A phenylalanine, preceded by two leucines, sits on an exposed strand of an archaeal ACT domain-containing protein. That strand and a neighbouring helix form the core of the site for a 63-residue minibinder. Nothing here is measured: every structure and outcome is a computer prediction.

Target: MHKVDVVKLDSKGRILIPIDIRKTLGLREGMYLLLVADSERNEVRLTPFIDSGVKLARITVGLKDAPGALARIAGILAEIGVDLLFSESRTIRRGEEAEWIAVADLTNCNLDLDTMKEKLLADGRAISVRIEVYK

Starting binder: RLSKFSRLRILVMRFKDEETGKSANVIMNPRKDEMYIYSDDEELKERYKEMAEEILEVLKKHQ

Here is the predicted structure of the unmutated complex.
């Protein structure tokens, strides 16, 4: 069953999602939504993304731009219970240097930050690792 | 129940090539075996699709 309503943009480009739609989708204050703009169809899709109250960290990894390198890092994080939410991989110099930045949910990770960093450097073969927990 | 968004486990990955200035965006849900890739550049789309699929397969193994 689809719900239909009409909303108006204000001067700052904001909309108010009607309360009946918010209740149907379980949207609450403090949640983040993923916005995907489809310019071909002239549409914007909003999808619930990040719940409030989770332990978030920003993980920054320097690595060689090589096949399988990023998947190895992602696999280690998944193995230790780190839940990836958003990431950006930048190819700085093809075949040589890349940087990976991730926002991750650490709620289910039972390792301290130093142990996580050591695993990424050793098993993950990262060149550099920085982990910053959000307040 | 109230933490239903954490159960969706949607991962957004952006891939940027600093040498060309072009990018691709990937939205994946390893629990549902779903992946979508968006880019205005078809060559970049194909290149990062393979990388994203490798990551998806790795993440699926830990579900």
């Amino acid at each position: 069953m689809h719900k239909v309503d009409v909303v108006k943009l204000d001067s700052k480009g904001r909309i108010l999602i009607p309360i009946d739609i918010r209740k149907t989708l379980g949207l609450r204050e403090g949640m983040y939504l993923l916005l995907v703009a489809d310019s071909e169809r002239n549409e914007v899709r909003l999808t619930p993304f990040i719940d409030s109250g989770v332990k978030l960290a920003r993980i920054t990894v320097g690595l060689k731009d090589a096949p399988g390198a990023l998947a190895r890092i992602a696999g280690i994080l998944a193995e230790i219970g780190v839940d990836l939410l958003f990431s950006e991989s930048r190819t700085i110099r093809r075949g040589e240097e890349a940087e990976w930045i991730a926002v991750a949910d650490l709620t289910n990770c039972n390792l301290d930050l130093d142990t996580m960093k050591e695993k990424l450097l050793a098993d993950g073969r990262a060149i550099s690792v920085r982990i910053e927990v959000y307040k | 129940r109230l933490s239903k968004f954490s159960r969706l486990r949607i991962l957004v990955m952006r891939f940027k090539d600093e040498e060309t200035g072009k990018s691709a965006n990937v939205i994946m849900n390893p629990r549902k075996d779903e992946m979508y890739i968006y880019s205005d550049d078809e060559e970049l789309k194909e290149r990062y699709k393979e990388m994203a699929e490798e990551i998806l397969e790795v993440l699926k193994k830990h579900q």

The binder's first strand pairs with target Leu85 to Thr91, and its helix lies against target Leu70 to Glu79. Mutations are always in the binder, and each design is compared with the parent sequence, the best so far.

## Design 1

Q: Strand residue Val12 touches target Leu34, Phe49 and Phe86, and loop residue Glu18 forms a salt bridge with target Arg90. With arginine in place of Val12 and leucine in place of Glu18, is predicted binding more or less avid?

A: More avid, so both carry forward. Arg12 keeps the backbone pairing but loses the packing and nears the like-charged target Arg45. Leu18 rests on target Arg90, Thr91 and Ile92, which may outweigh those costs.

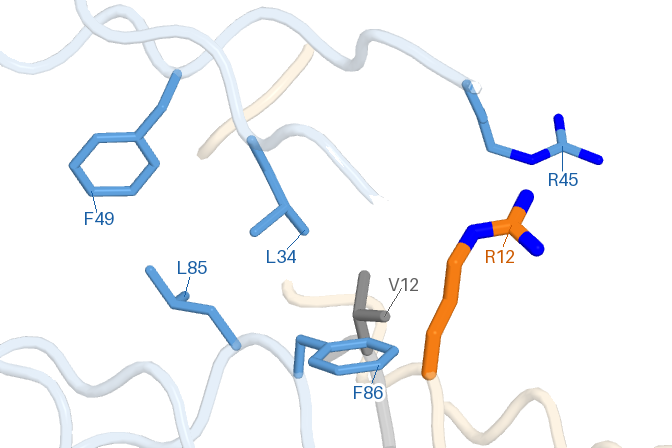
Arginine (orange) in place of Val12 (gray), with target residues including Leu34, Arg45 and Phe86 in blue. Dashes in these pictures mark polar contacts in a single prediction; the description keeps to bonds found in a majority of the models.

## Design 2

Q: Strand residue Phe15 touches target Ser89; on the helix, Arg47 meets target Arg94 and Met51 grazes Leu70. How would predicted binding shift with glutamate in place of Phe15, glutamine in place of Arg47 and tyrosine in place of Met51?

A: It would likely weaken sharply. No reliable complex emerges, so contacts cannot explain why.

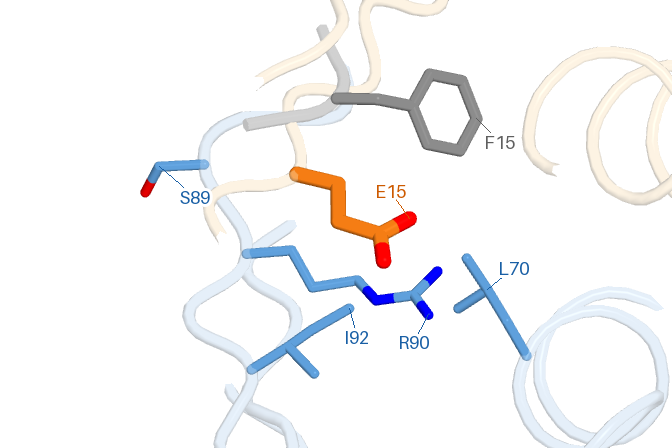
Glutamate in place of Phe15, with target Leu70, Ser89 and Ile92.

## Design 3

Q: Leu18 covers target Arg90 to Ile92, while Ser23, on the second strand, brushes target Glu40. Tighter or looser in the model with lysine in place of Leu18 and leucine in place of Ser23?

A: Much looser, with no trustworthy placement. Lysine may be unwelcome among this stretch's arginines.

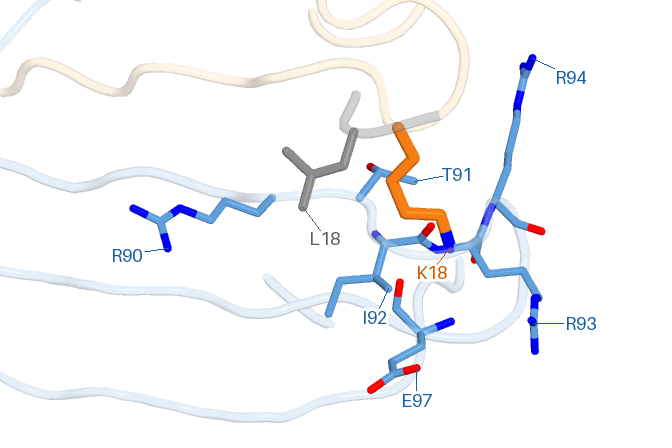
Lysine in place of Leu18, overlaid on the earlier pose near target Arg90 to Arg94.

## Design 4

Q: Arg12 pairs with the target backbone, and its strand neighbour Lys16 leans on target Glu88. Does isoleucine in place of both Arg12 and Lys16 hurt predicted binding?

A: No, it is essentially neutral, and the parent sequence stays. Ile16 keeps lysine's contacts. Ile12 regains target Leu34, Phe49 and Phe86, to no evident net benefit.

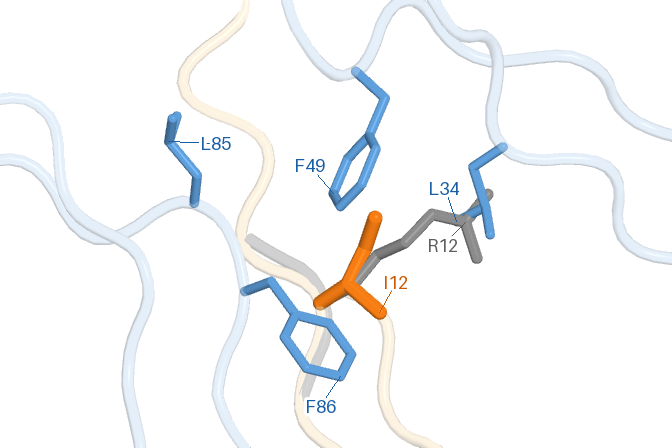
Isoleucine in place of Arg12 by target Leu34, Phe49 and Phe86, with the old binder overlaid on the new pose.

## Design 5

Q: Loop residue Phe5 rests on target Ile50, and Lys16 on Glu88. Serine in place of Phe5 and isoleucine in place of Lys16: predicted gain, loss or wash?

A: Gain, and both are kept. Ser5 makes no lasting contact and Ile16 touches what lysine did, leaving the result unexplained. Isoleucine's preference for strands may contribute.

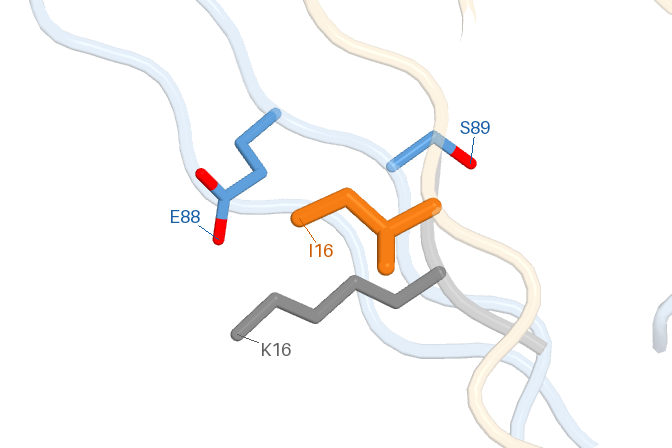
Isoleucine in place of Lys16, with target Glu88 and Ser89.

## Design 6

Q: Ile16 touches target Glu88; on the helix, Tyr48 hydrogen-bonds to target Thr91 and His62 meets Ala78 and Glu79. More or less avid in the model with tyrosine in place of Ile16, leucine in place of Tyr48 and methionine in place of His62?

A: Far less avid, and the binder cannot be placed with confidence. Losing Tyr48's hydroxyl is one possible cause.

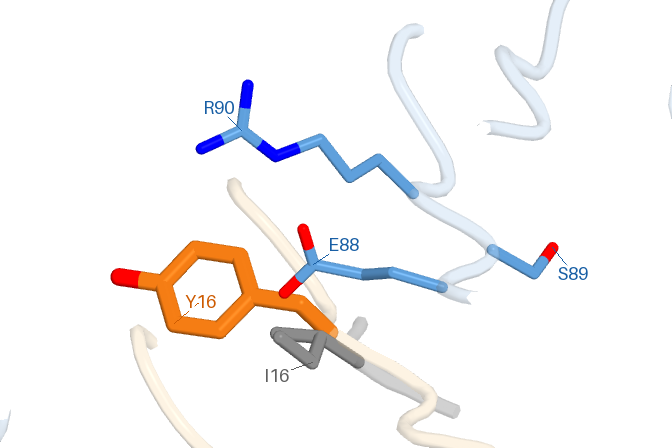
Tyrosine in place of Ile16, with target Glu88, Ser89 and Arg90.

## Design 7

Q: Ile16 lies against target Glu88, and helix residue Ile55 against Leu70 and Ala71. How would predicted binding shift with aspartate in place of Ile16 and tryptophan in place of Ile55?

A: It would likely fall steeply; no convincing complex forms. Aspartate may repel Glu88, and tryptophan may crowd the helices.

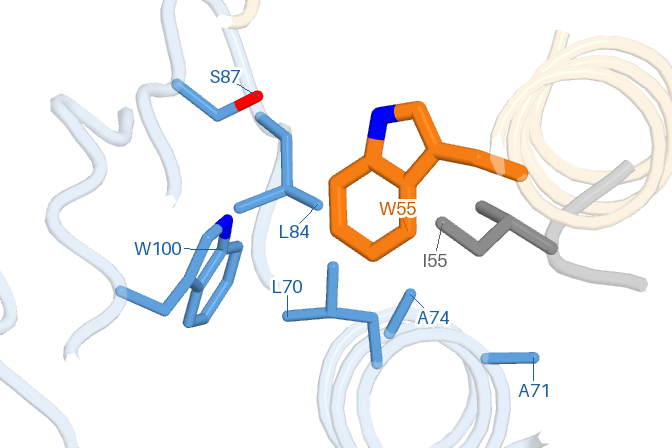
Tryptophan in place of Ile55, with target Leu70, Ala71, Ala74 and Trp100.

## Design 8

Q: Arg12 bonds to the backbone of target Leu85 and Ser87, while Ile55 touches Leu70 and Ala71. Tighter or looser in the model with tyrosine in place of Arg12 and leucine in place of Ile55?

A: Looser. Tyr12 reaches target Phe86 but loses the Leu85 bond, and Leu55 only skims Ala71 and Ala74. Both strand and helix seem less well seated.

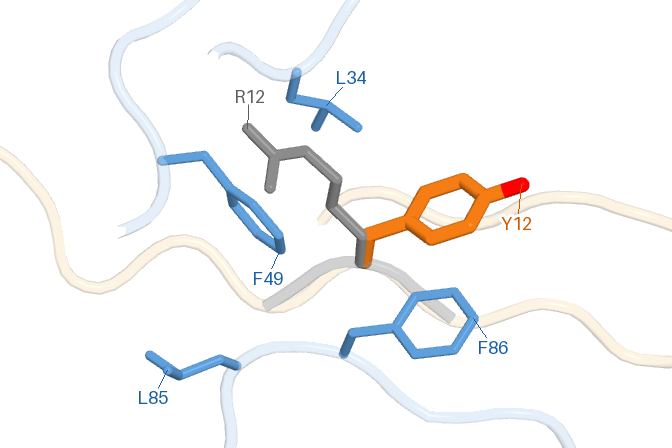
Tyrosine in place of Arg12 by target Leu85 and Phe86, with the old binder overlaid on the new pose.

## Design 9

Q: Strand residue Asp17 grazes target Thr91, and Leu18 covers Arg90 to Ile92. Do leucine in place of Asp17 and arginine in place of Leu18 hurt predicted binding?

A: Yes, it suffers. Leu17 picks up target Thr91 and Arg94, but Arg18 packs only against Ile92, and binder Glu19 lets go of target Arg93 and Arg94. Extra positive charge probably suits this basic stretch poorly.

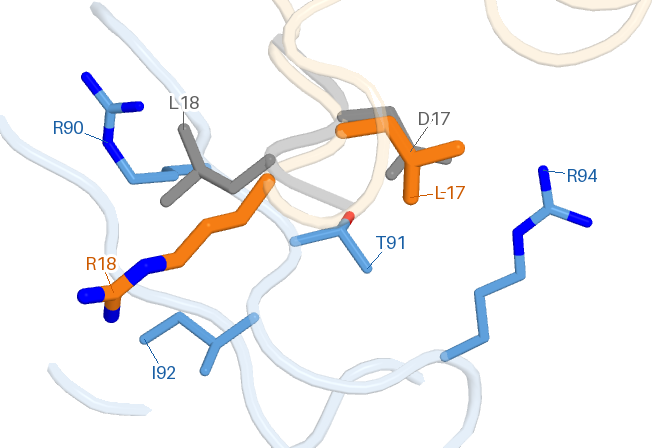
Leucine in place of Asp17 and arginine in place of Leu18, with target Arg90, Thr91, Ile92 and Arg94.

## Design 10

Q: Leu18 sits on target Arg90 to Ile92, and Arg47 against the like-charged Arg94. Tryptophan in place of Leu18 and aspartate in place of Arg47: predicted gain, loss or wash?

A: A large loss. Trp18 keeps leucine's contacts, but Asp47 finds no partner and binder Glu19 loses its hold. Arg47's packing may matter more than its awkward charge.

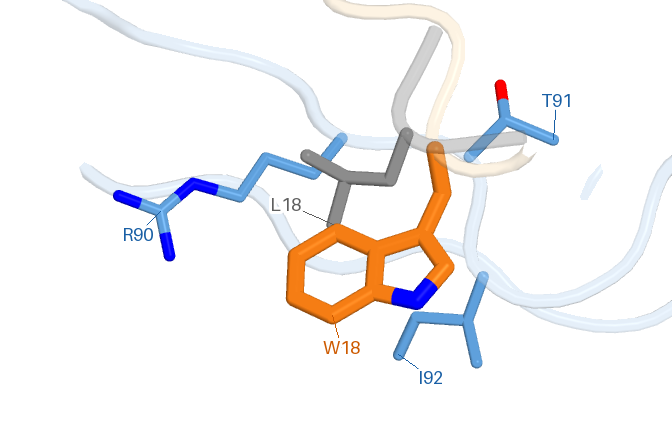
Tryptophan in place of Leu18, with target Arg90, Thr91 and Ile92.

## Design 11

Q: Strand residue Leu11 covers target Leu84 to Phe86, Arg47 meets Arg94, and helix residue Leu59 brushes Ala74 and Ala78. More or less avid in the model with glutamine in place of Leu11, lysine in place of Arg47 and histidine in place of Leu59?

A: Far less avid. Gln11 retains only target Leu84, which His59 just skims, and Lys47 keeps the repulsion without the packing. Polar groups likely fit the greasy patch badly.

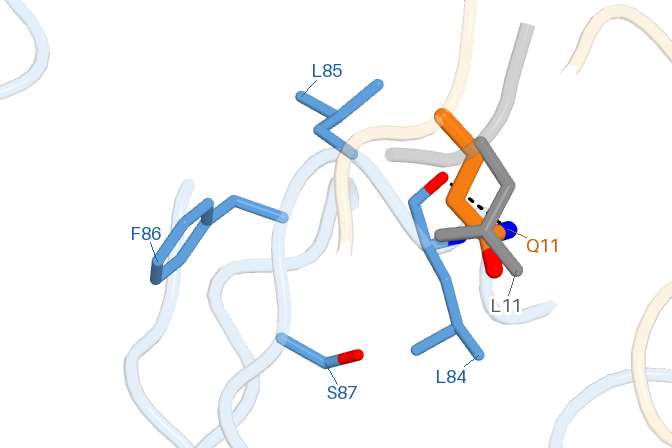
Glutamine in place of Leu11, with target Leu84 to Ser87.

## Design 12

Q: Strand residue Arg14 touches target Phe86 and salt-bridges Glu88; Ile16 also meets Glu88, and Leu18 covers Arg90 to Ile92. How would predicted binding shift with phenylalanine in place of Arg14, alanine in place of Ile16 and tryptophan in place of Leu18?

A: It would likely weaken greatly. Backbone pairing survives, but the salt bridge, the packing at 16 and binder Tyr48's bond to target Thr91 vanish. Pairing alone appears insufficient.

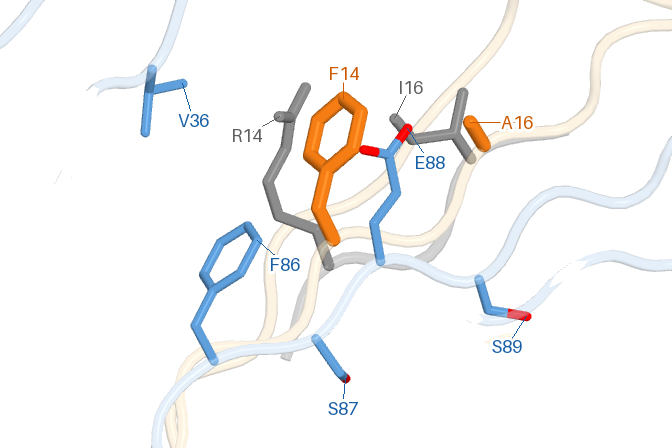
Phenylalanine in place of Arg14 and alanine in place of Ile16, with target Phe86 to Ser89.

## Design 13

Q: Arg12 pairs with the target strand, loop residue Glu19 holds target Arg93 and Arg94, and Arg47 meets Arg94. Tighter or looser in the model with tyrosine in place of Arg12, tryptophan in place of Glu19 and aspartate in place of Arg47?

A: Much looser, and the binder shifts. Tyr12 touches target Leu34 and Phe86, but Trp19 makes only glancing contact and Asp47 nothing steady, probably loosening the grip around Arg94.

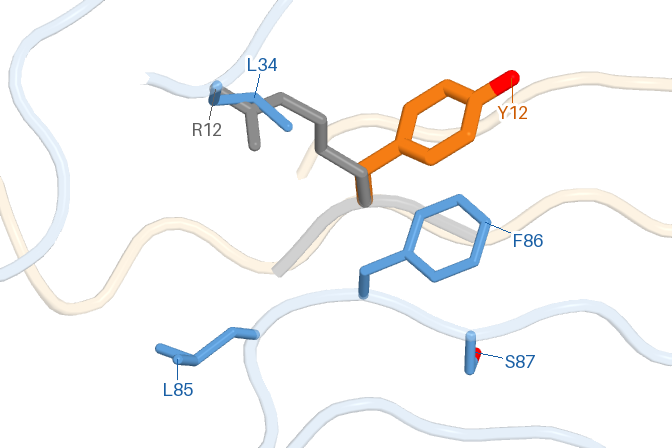
Tyrosine in place of Arg12 by target Leu34 and Phe86, with the old binder overlaid on the new pose.

## Design 14

Q: In the opening loop, Lys4 grazes target Gly53 and Val54; Ser3 and helix residue Leu44 have no steady partner. Do glycine in place of Ser3, leucine in place of Lys4 and isoleucine in place of Leu44 hurt predicted binding?

A: No, they help, and all carry forward. None makes lasting target contact here, so the interface offers no explanation.

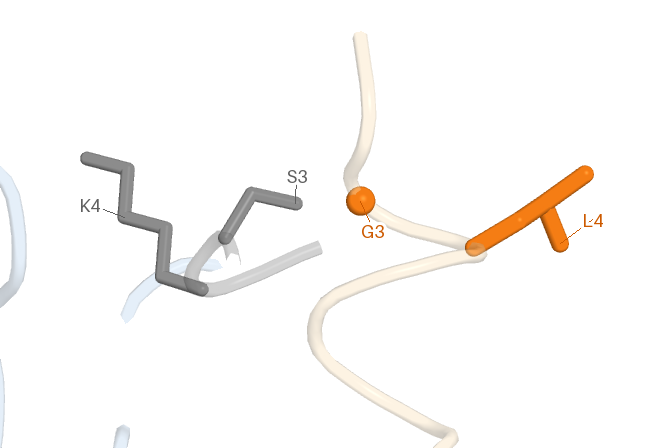
Glycine in place of Ser3 and leucine in place of Lys4, with the old binder overlaid on the new pose and no target residue close enough to draw.

## Design 15

Q: Strand residue Met13 brushes target Ser87, Met51 touches Leu70, and His62 meets Ala78 and Glu79. Glutamine in place of both Met13 and Met51, and tyrosine in place of His62: predicted gain, loss or wash?

A: Gain, and all are kept. Gln13 hydrogen-bonds to target Ser87, Ser89 and Trp100, a plausible cause, since its amide can both donate and accept. Tyr62 keeps histidine's partners, while Gln51 makes only light contact.

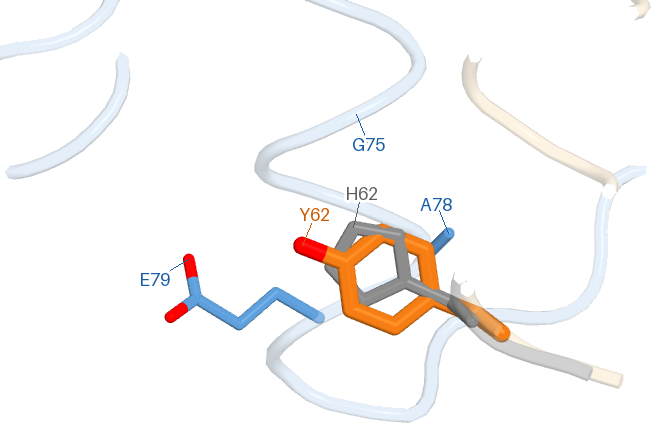
Tyrosine in place of His62, with target Gly75, Ala78 and Glu79.

## Design 16

Q: Ser5 now touches target Ile50 and hydrogen-bonds to Asp51, while helix residue Glu54 bonds to the backbone of target Gly68. More or less avid in the model with alanine in place of Ser5 and lysine in place of Glu54?

A: Less avid. Both bonds disappear, and binder Leu4, which has settled against target Leu34, Thr47 and Pro48, comes away. Ser5's hydroxyl may help anchor that loop.

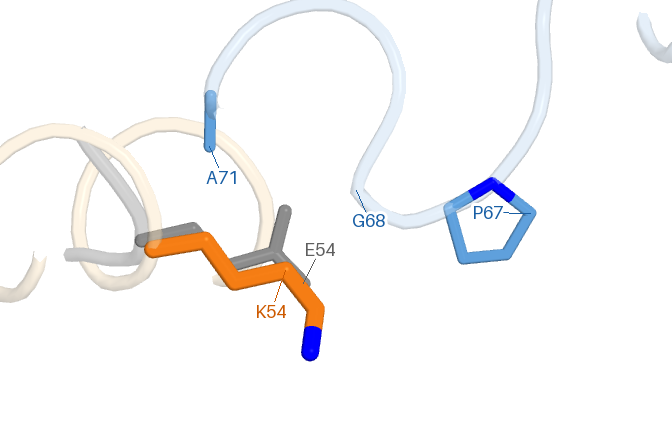
Lysine in place of Glu54, with target Pro67, Gly68 and Ala71.

## Design 17

Q: Leu11 covers target Leu84 to Phe86, Asp17 grazes Thr91, and Leu18 spans Arg90 to Ile92. How would predicted binding shift with methionine in place of Leu11, glutamate in place of Asp17 and lysine in place of Leu18?

A: It would likely drop sharply. Met11 keeps only target Leu84, Lys18 loses Arg90, Glu17 adds little, and binder Leu4 detaches. Leucine's branched shape may fit both spots better.

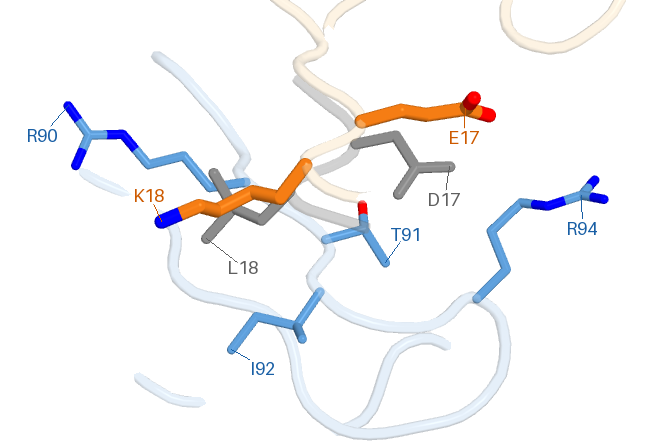
Glutamate in place of Asp17 and lysine in place of Leu18, with target Arg90, Thr91, Ile92 and Arg94.

## Design 18

Q: Glu19 holds target Arg93 and Arg94, Tyr48 bonds to Thr91, and helix residue Val58 touches Ala71 and Gly75. Tighter or looser in the model with aspartate in place of Glu19, isoleucine in place of Tyr48 and alanine in place of Val58?

A: Much looser, despite new salt bridges to target Arg94 elsewhere. Asp19 loses its hold, Ile48 lacks a partner, and Ala58 keeps only target Ala71. The smaller side chains probably fall short.

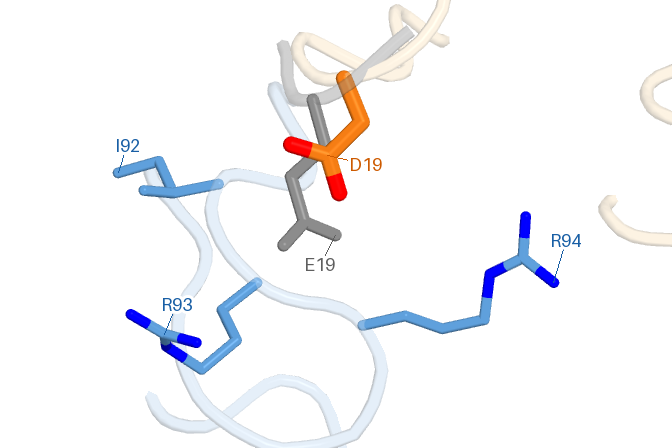
Aspartate in place of Glu19, with target Ile92, Arg93 and Arg94.

## What this target wants

Design 15 is the best overall, with a confidently modelled interface and far better predicted binding than the start.

Final binder: RLGLSSRLRILRQRFIDLETGKSANVIMNPRKDEMYIYSDDEEIKERYKEQAEEILEVLKKYQ

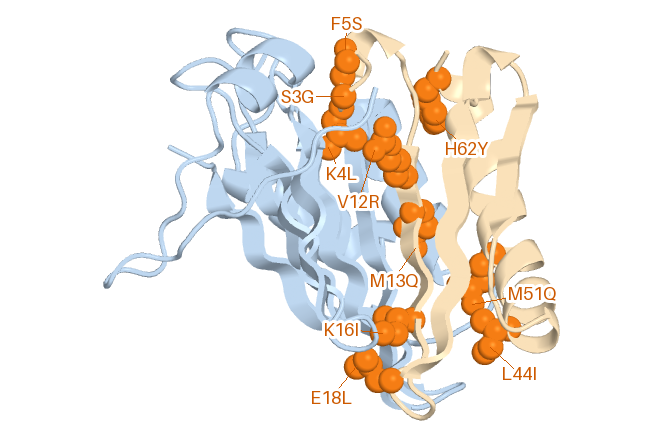
The final complex, with the target pale blue, the binder pale orange and side chains changed from the start as orange spheres.

Since mutations arrive in groups, single-position preferences are inferences. The predictions favor a strand paired with target Leu85 to Thr91, carrying leucine at 11 for the greasy patch, glutamine at 13 for the serines and tryptophan, and arginine at 14 and isoleucine at 16 against target Glu88. Position 12 accepts arginine or isoleucine.

At the target's arginine-rich end, they favor binder Leu18, Glu19, Arg47 and Tyr48. The binder's helix does best with Glu54 bonding to target Gly68, and Ile55, Val58, Leu59 and Tyr62 lining the target helix. In the opening loop, binder Leu4 supplies packing, Ser5 and Ser6 bond to target Asp51, and Arg9 pairs with target Asp83.

The predictions disfavor designs with positive charge or tryptophan at 18, tyrosine at 12, a replacement for Leu11, Arg47 or Ile55, or no hydroxyl at 48.